# Substitutions in an antibody Fv against a Streptomycetaceae helix-turn-helix transcriptional regulator

Target, a helix-turn-helix transcriptional regulator from Streptomycetaceae: MPQYRFDAKRFLKAAASRGDITGYAIAQRTGLTEGTVSRIIKGHRQPKFESAALLARTYGARLDDFVYEAA

Starting Fv, numbered sequentially along each chain: VH: EVQLVESGGGLVQPDGSLRLSCAVSGYSEDSIEFFNWIRQTPGKGLEWVASVFFDAPKFYNPSVKGRITISRDGSKNTFYLQMNSLRAEDTAVYYCAKSDFSDSDVDFDVWGQGTLVTVSS VL: DIQLTQSPSSLSASVGDRVTITCRASKSNLSNGNNGMNWYQQKPGRAPKLLIYANSNLQSGVPSRFSGSGSGTDFTLTISSLQPEDFATYYCQQLHGTIVTFGQGTKVEIK

The predicted pose of the binder on its target:
Amino acid sequence: MPQYRFDAKRFLKAAASRGDITGYAIAQRTGLTEGTVSRIIKGHRQPKFESAALLARTYGARLDDFVYEAA
Amino acid sequence: EVQLVESGGGLVQPDGSLRLSCAVSGYSEDSIEFFNWIRQTPGKGLEWVASVFFDAPKFYNPSVKGRITISRDGSKNTFYLQMNSLRAEDTAVYYCAKSDFSDSDVDFDVWGQGTLVTVSS
Amino acid sequence: DIQLTQSPSSLSASVGDRVTITCRASKSNLSNGNNGMNWYQQKPGRAPKLLIYANSNLQSGVPSRFSGSGSGTDFTLTISSLQPEDFATYYCQQLHGTIVTFGQGTKVEIK
Repeated sequence: MPQYRFDAKRFLKAAASRGDITGYAIAQRTGLTEGTVSRIIKGHRQPKFESAALLARTYGARLDDFVYEAA
Repeated sequence: EVQLVESGGGLVQPDGSLRLSCAVSGYSEDSIEFFNWIRQTPGKGLEWVASVFFDAPKFYNPSVKGRITISRDGSKNTFYLQMNSLRAEDTAVYYCAKSDFSDSDVDFDVWGQGTLVTVSS
Repeated sequence: DIQLTQSPSSLSASVGDRVTITCRASKSNLSNGNNGMNWYQQKPGRAPKLLIYANSNLQSGVPSRFSGSGSGTDFTLTISSLQPEDFATYYCQQLHGTIVTFGQGTKVEIK
């Protein structure tokens, strides 16, 4: 069964295109905690569905724009 | 470890053009990095010129926007600074530098050796 | 647009002296997601080297005699006991939005 994962790099490119080039700036715009953003950016944790949806929505994207099928 | 090497500096006439290159080695494709150009003159010291995030969003010092373009060729591990309509004030040592995407700020933790650009009549 | 003003522009000091360099930002940076000031050392003919990031964090391999502090618009770099190898120019640097700014530099000469 394929595993779907959040592509932090693709998300960060979208955030940077909006001028959000630090984890702090992303936390301010999304309302997520700085700790949550830091863990997602560094790849230590996959975001919960609700957090991933919020990240996508905040930057005007769909959730599936940031998801890839892992092997 | 990441290493950066600049090339392409030299003497150029006013209103001329020049392309600088920065060769990157030792980086991982999984790295989340900014690549940057910073220049230095005796009169203005260090001045940030431009940044590119991976291969897409680009950021410029307003003082150079419209004349100077940063770009990246991912297949060659090289990024560039295209400089057009050069002026005397563009005379400087140009450094390339690396930043990581980080929680709080943009710092420049790895630098190249610099390449001199001289704009003279 | 942010300006960073360093003081002094230059100084001479003896080995063992405590040296303090200040950097003043024309605007506070907290509202743009920036938490601090970075500091660089540059020796003649060489590229700058990162010393301190995010106000007070020491970069790997930097001697503990270097320290940074400050908040808001006022930041300092301190060398607690100046050594002969500390002859260099020091720069502060900050991010505001997507714009990076450097201070004008402070030249430290050893007597």

All structures and effects on binding were computed rather than measured.

## 1. Heavy-chain F53D, F54Y, P57F and F101L

In CDR-H2, heavy-chain F53, F54 and P57 lay along the target helix bearing K9, L12, K13, A16 and S17. In CDR-H3, F101 contacted target L12, I21, T22, I26 and I41. After the four substitutions, the interface was predicted to be far less stable, and the starting Fv remained the working design. The mutant could not be placed reliably on the target. Burying an aspartate or shrinking F101 may have disrupted hydrophobic packing, but neither change was isolated.

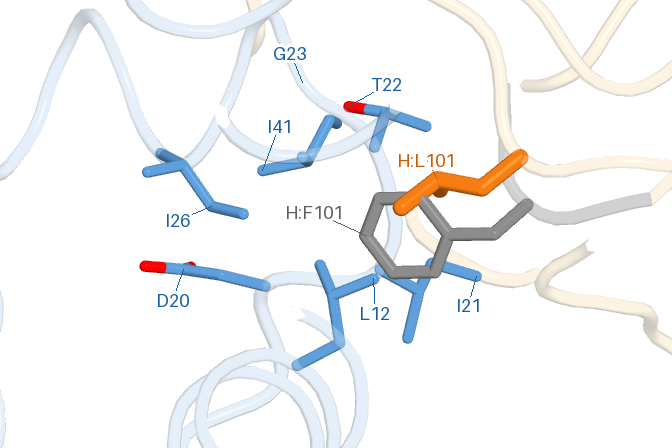
Heavy-chain F101L with target L12, I21, T22, I26 and I41; close-ups show the old side chain in gray, the new in orange and target residues in blue. Dashes in these pictures mark polar contacts in a single prediction; a bond that most other predictions lack is treated as absent in the text.

## 2. Heavy-chain D55Y

Heavy-chain D55 in CDR-H2 formed a salt bridge with target K13. According to the prediction, the D55Y mutant bound far worse than the working design, and it was dropped. Y55 made no lasting contact, although heavy-chain F101 gained one with target G23. The likely cost was the loss of a negative partner for the lysine.

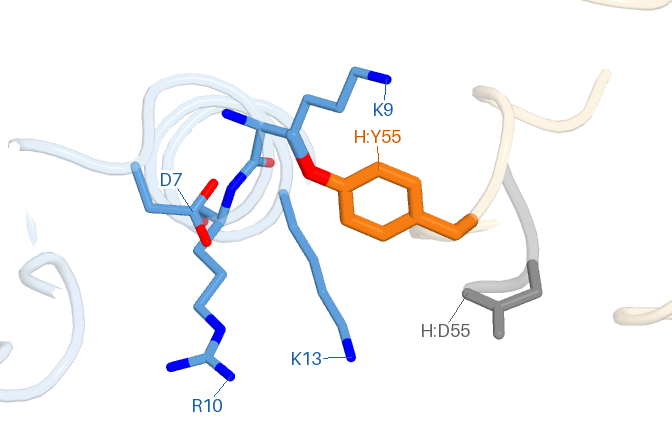
Heavy-chain D55Y with target D7, K9, R10 and K13.

## 3. Heavy-chain D30E, F34I and F53M with light-chain L95F

Heavy-chain D30 grazed target K9, and F53 covered target L12, K13 and A16. Heavy-chain F34 and light-chain L95 both rested against I21 in a target loop. Predicted affinity fell sharply relative to the working design, which was retained.

Heavy-chain E30 and I34 did not engage the target, M53 shifted to I21, and light-chain F95 reached I21 and T22. Heavy-chain F54 gained L12, but heavy-chain F101 lost I26 and light-chain T98 lost I21. Reshaping several nonpolar side chains together probably spoiled their fit around I21.

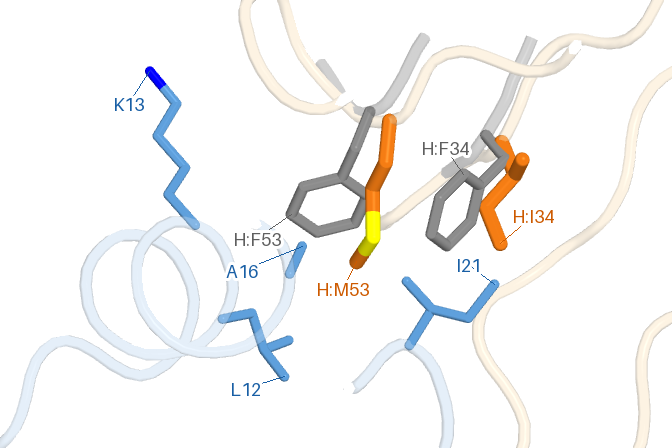
Heavy-chain F53M and F34I with target L12, K13, A16 and I21.

## 4. Heavy-chain D103H

Heavy-chain D103 in CDR-H3 formed backbone hydrogen bonds with target G23 and Y24, a hydrogen bond with S38 and a salt bridge with K42. The modelled interface was less stable after D103H, so aspartate was kept.

H103 held none of these contacts. Heavy-chain S102 and E29 also lost their backbone hydrogen bonds to target G23 and K9, respectively, while S102 met K42 and heavy-chain V106 met I21. The carboxylate probably positioned the loop for backbone pairing in a way that the larger, mostly neutral histidine could not.

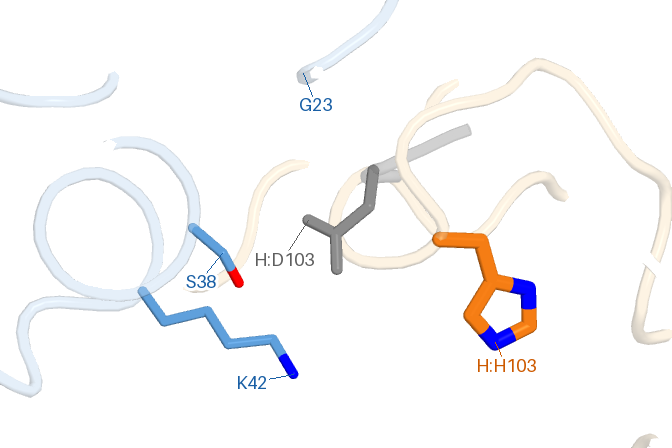
Heavy-chain D103H with target G23, S38 and K42.

## 5. Heavy-chain D55P

Proline replaced heavy-chain D55, the salt-bridge partner of target K13. The mutant was predicted to bind worse than the working design and was discarded. P55 lay against K13 without pairing with its charge, and neighbouring F54 lost target K9 and K13. Together with D55Y, this suggested that nonpolar contact could not replace the carboxylate.

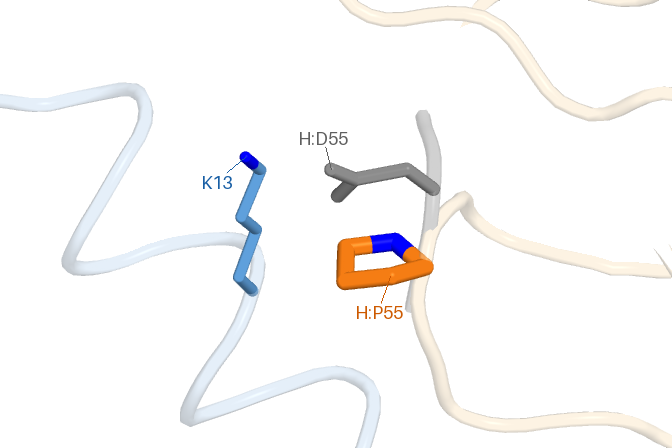
Heavy-chain D55P with target K13.

## 6. Heavy-chain D105T

Heavy-chain D105 in CDR-H3 made only marginal contact with target T22. Computed affinity increased following D105T, and the mutant became the working design. T105 was equally peripheral, so the contacts did not explain the gain. A small neutral residue may have been easier to accommodate there than an unpaired charge.

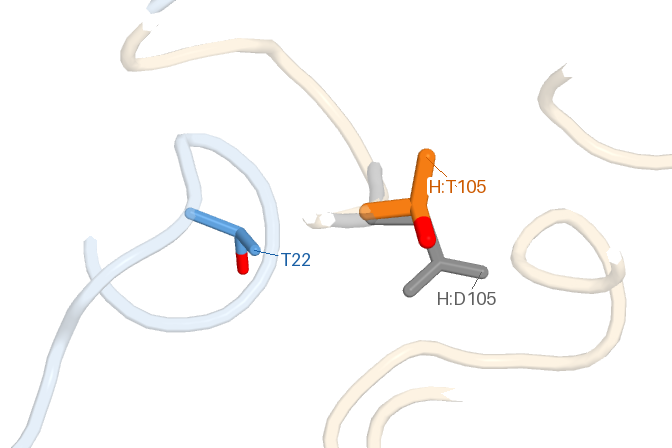
Heavy-chain D105T with target T22.

## 7. Heavy-chain P57T, F101L and S104N with light-chain S31R

Heavy-chain P57 contacted target A16 and S17, F101 occupied the hydrophobic site around L12 and I21, and S104 brushed T22. Light-chain S31 in CDR-L1 skimmed target Y24, A25 and Q28. The predicted interface was much less stable, and the working design stood.

Heavy-chain T57 kept only A16, and L101 kept only L12 and I41. Heavy-chain N104 grazed T22 and Y24, while light-chain R31 settled against Y24. Leucine appeared too small to span the site filled by F101, although the combined changes left its share of the loss uncertain.

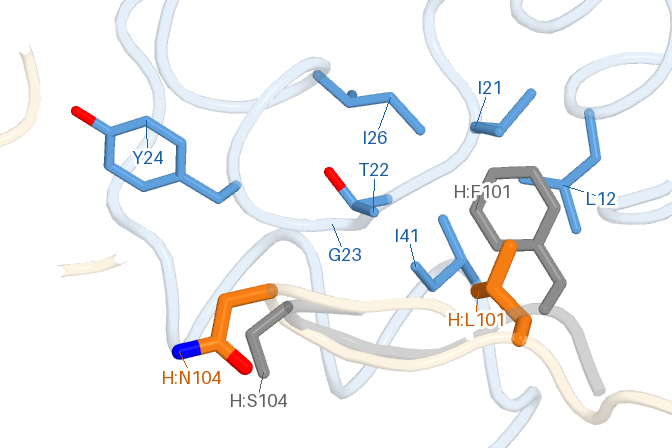
Heavy-chain F101L and S104N with target L12, I21, T22, Y24, I26 and I41.

## 8. Heavy-chain F53Y, F59V and T105L with light-chain L95M

Heavy-chain F53 contacted target L12, K13 and A16, F59 bridged A16 and I21, and T105 grazed T22. Light-chain L95 lay against I21. The prediction placed this mutant far below the working design in binding, and it was not kept.

Heavy-chain Y53 lost L12 and V59 lost contact altogether, whereas heavy-chain L105 and light-chain M95 kept their predecessors' contacts. The added hydroxyl at 53 and the shorter side chain at 59 may both have reduced coverage of the hydrophobic surface.

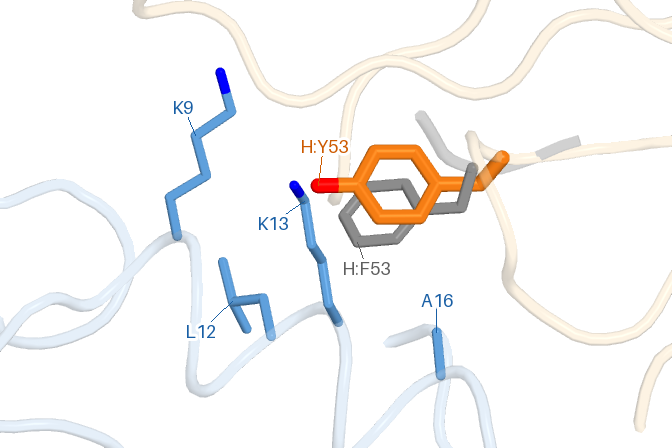
Heavy-chain F53Y with target K9, L12, K13 and A16.

## 9. Heavy-chain S31A

Heavy-chain S31 in CDR-H1 lightly touched target K9. Predicted affinity was essentially maintained following S31A, and the working design kept serine. A31 made the same faint contact, suggesting that the hydroxyl contributed little.

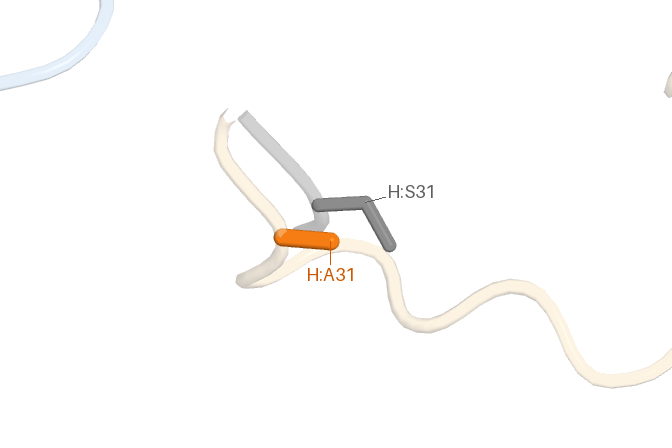
Heavy-chain S31A, with no target residue close enough to be drawn.

## 10. Light-chain T98F

Light-chain T98 in CDR-L3 rested against G19 and I21 in the target loop. The interface after T98F was predicted to be less stable, and threonine was retained. F98 lost G19 and only brushed I21. The ring was probably too bulky to sit as close to the loop as threonine had.

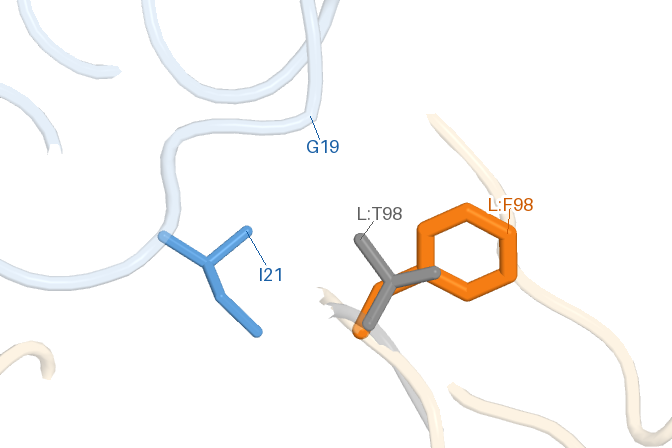
Light-chain T98F with target G19 and I21.

## 11. Heavy-chain S31E and S104L with light-chain N32M and G33T

All four original residues were peripheral. Heavy-chain S31 grazed target K9 and S104 grazed T22, while in CDR-L1, light-chain N32 skimmed T22 and Y24 and G33 skimmed Y24. The mutant was computed to bind worse than the working design and was set aside.

Heavy-chain E31 and light-chain M32 made no persistent contact. Heavy-chain L104 remained marginal at T22 and Y24, as did light-chain T33 at Y24. The larger side chains added no firm interaction, but the contacts did not identify a cause for the decline.

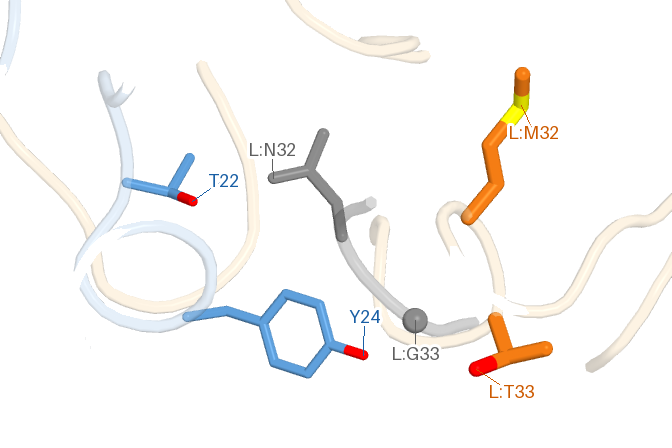
Light-chain G33T and N32M with target T22 and Y24.

## 12. Heavy-chain S104G

Heavy-chain S104, next to D103 in CDR-H3, made slight contact with target T22. Expected affinity decreased following S104G, so serine stayed. The contact was unchanged and offered no explanation. Glycine may have loosened the loop that presented F101 and D103.

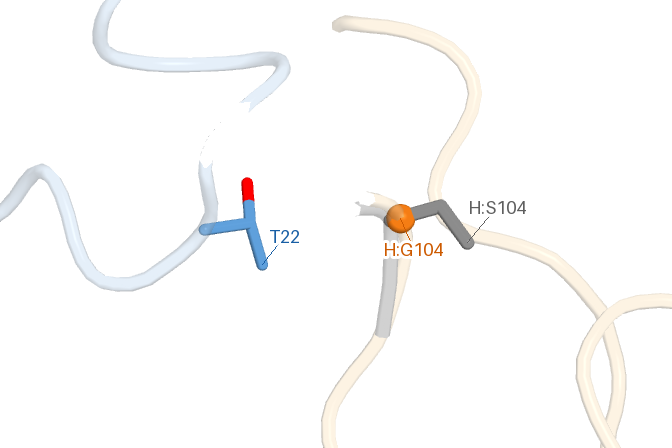
Heavy-chain S104G with target T22.

## 13. Heavy-chain S31D, I32P and A56D with light-chain N34R

In the working design, heavy-chain S31 grazed target K9, I32 contacted K9 and L12, and A56 grazed K13. Light-chain N34 in CDR-L1 did not engage the target. The modelled interface was more stable after these substitutions, and all four were carried forward.

Light-chain R34 lay against target Y24 and formed a salt bridge with target E34. Nearby, light-chain N32 gained hydrogen bonds to the backbone of target G19 and I21, along with packing against I21. In the heavy chain, P32 kept only L12, D31 made no lasting contact and D56 remained marginal at K13. Heavy-chain E29 lost its backbone hydrogen bond to K9, and F53 lost A16.

Arginine's length and charge suited a site with an aromatic ring and a carboxylate, and the new CDR-L1 contacts plausibly outweighed the losses. No mutant separated their effect from that of the heavy-chain substitutions.

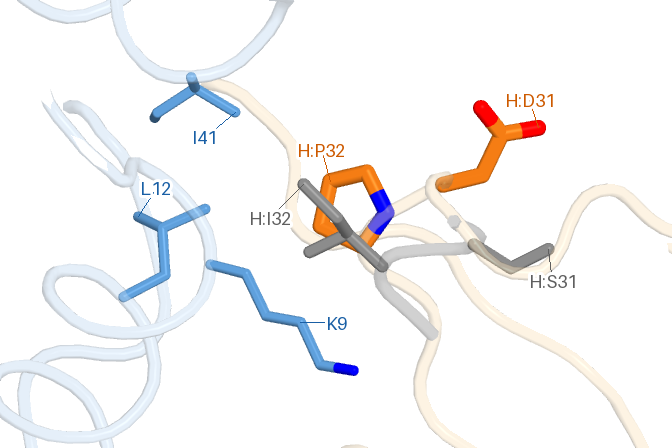
Heavy-chain I32P and S31D with target K9, L12 and I41.

## 14. Heavy-chain T105R

Heavy-chain T105 sat at the edge of the interface, grazing target T22. According to the prediction, the T105R mutant bound worse than the working design, and it was dropped. R105 made the same marginal contact and no salt bridge. Threonine had thus outperformed residues of either charge, suggesting a preference for a compact neutral side chain that the contacts did not reveal.

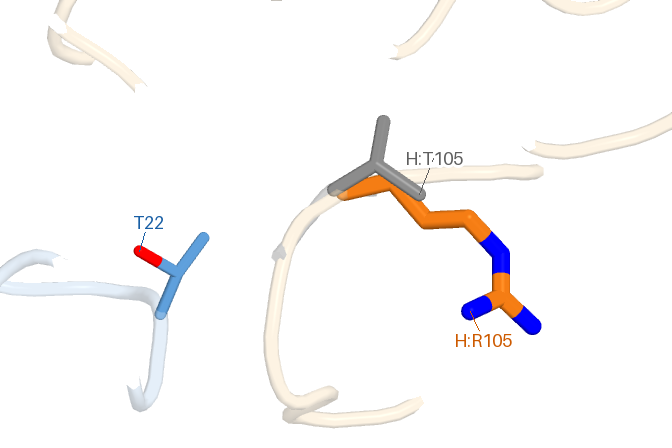
Heavy-chain T105R with target T22.

## 15. Light-chain G33S

Light-chain G33 lightly touched target T22 and Y24. Computed affinity was about the same following G33S, and the working design kept glycine. S33 brushed only Y24, so the position apparently had room for a small side chain but gained nothing from it.

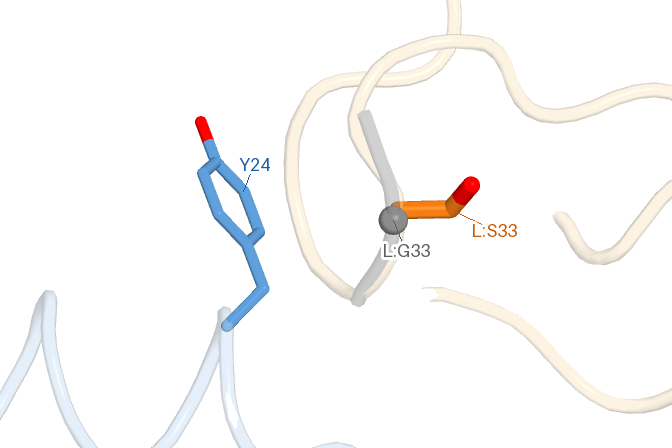
Light-chain G33S with target Y24.

## Final design and the preferences of the target

The best design was mutant 13, which carried heavy-chain S31D, I32P, A56D and D105T and light-chain N34R. It was predicted to bind far better than the starting Fv, with a confidently modelled interface.

Final sequence: VH: EVQLVESGGGLVQPDGSLRLSCAVSGYSEDDPEFFNWIRQTPGKGLEWVASVFFDDPKFYNPSVKGRITISRDGSKNTFYLQMNSLRAEDTAVYYCAKSDFSDSTVDFDVWGQGTLVTVSS VL: DIQLTQSPSSLSASVGDRVTITCRASKSNLSNGRNGMNWYQQKPGRAPKLLIYANSNLQSGVPSRFSGSGSGTDFTLTISSLQPEDFATYYCQQLHGTIVTFGQGTKVEIK

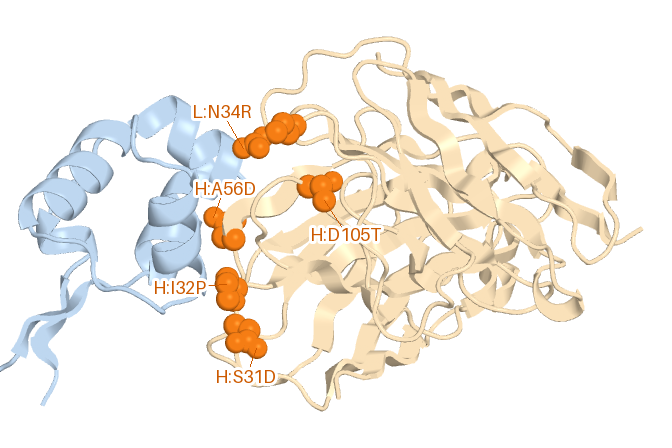
The final complex, with the target in pale blue, the binder in pale orange and side chains that differ from the start as orange spheres.

The predictions favored close nonpolar coverage of target L12, A16 and I21. Heavy-chain F101 spanned the site extending to I26 and I41, supported by heavy-chain P32, F34, F53, F54, P57 and F59 and light-chain L95 and T98. Every mutant that replaced one of these phenylalanines fared far worse in the predictions, although each also carried other substitutions.

Around this core, the predictions favored aspartate at heavy-chain 55 to pair with target K13, and at heavy-chain 103 to bond with S38 and support backbone pairing with G23 and Y24. The salt bridge from D103 to K42 was absent from the final model. The best design also used light-chain R34 against target Y24 and E34, and light-chain N32 for hydrogen bonds to the backbone of G19, I21 and T22.

At the rim, the predictions favored serine at heavy-chain 104 and threonine at 105, and tolerated small changes at heavy-chain 31 and light-chain 33. They disfavored removing the carboxylate at heavy-chain 55 or 103, glycine at heavy-chain 104, a charge at heavy-chain 105 and a bulky ring at light-chain 98.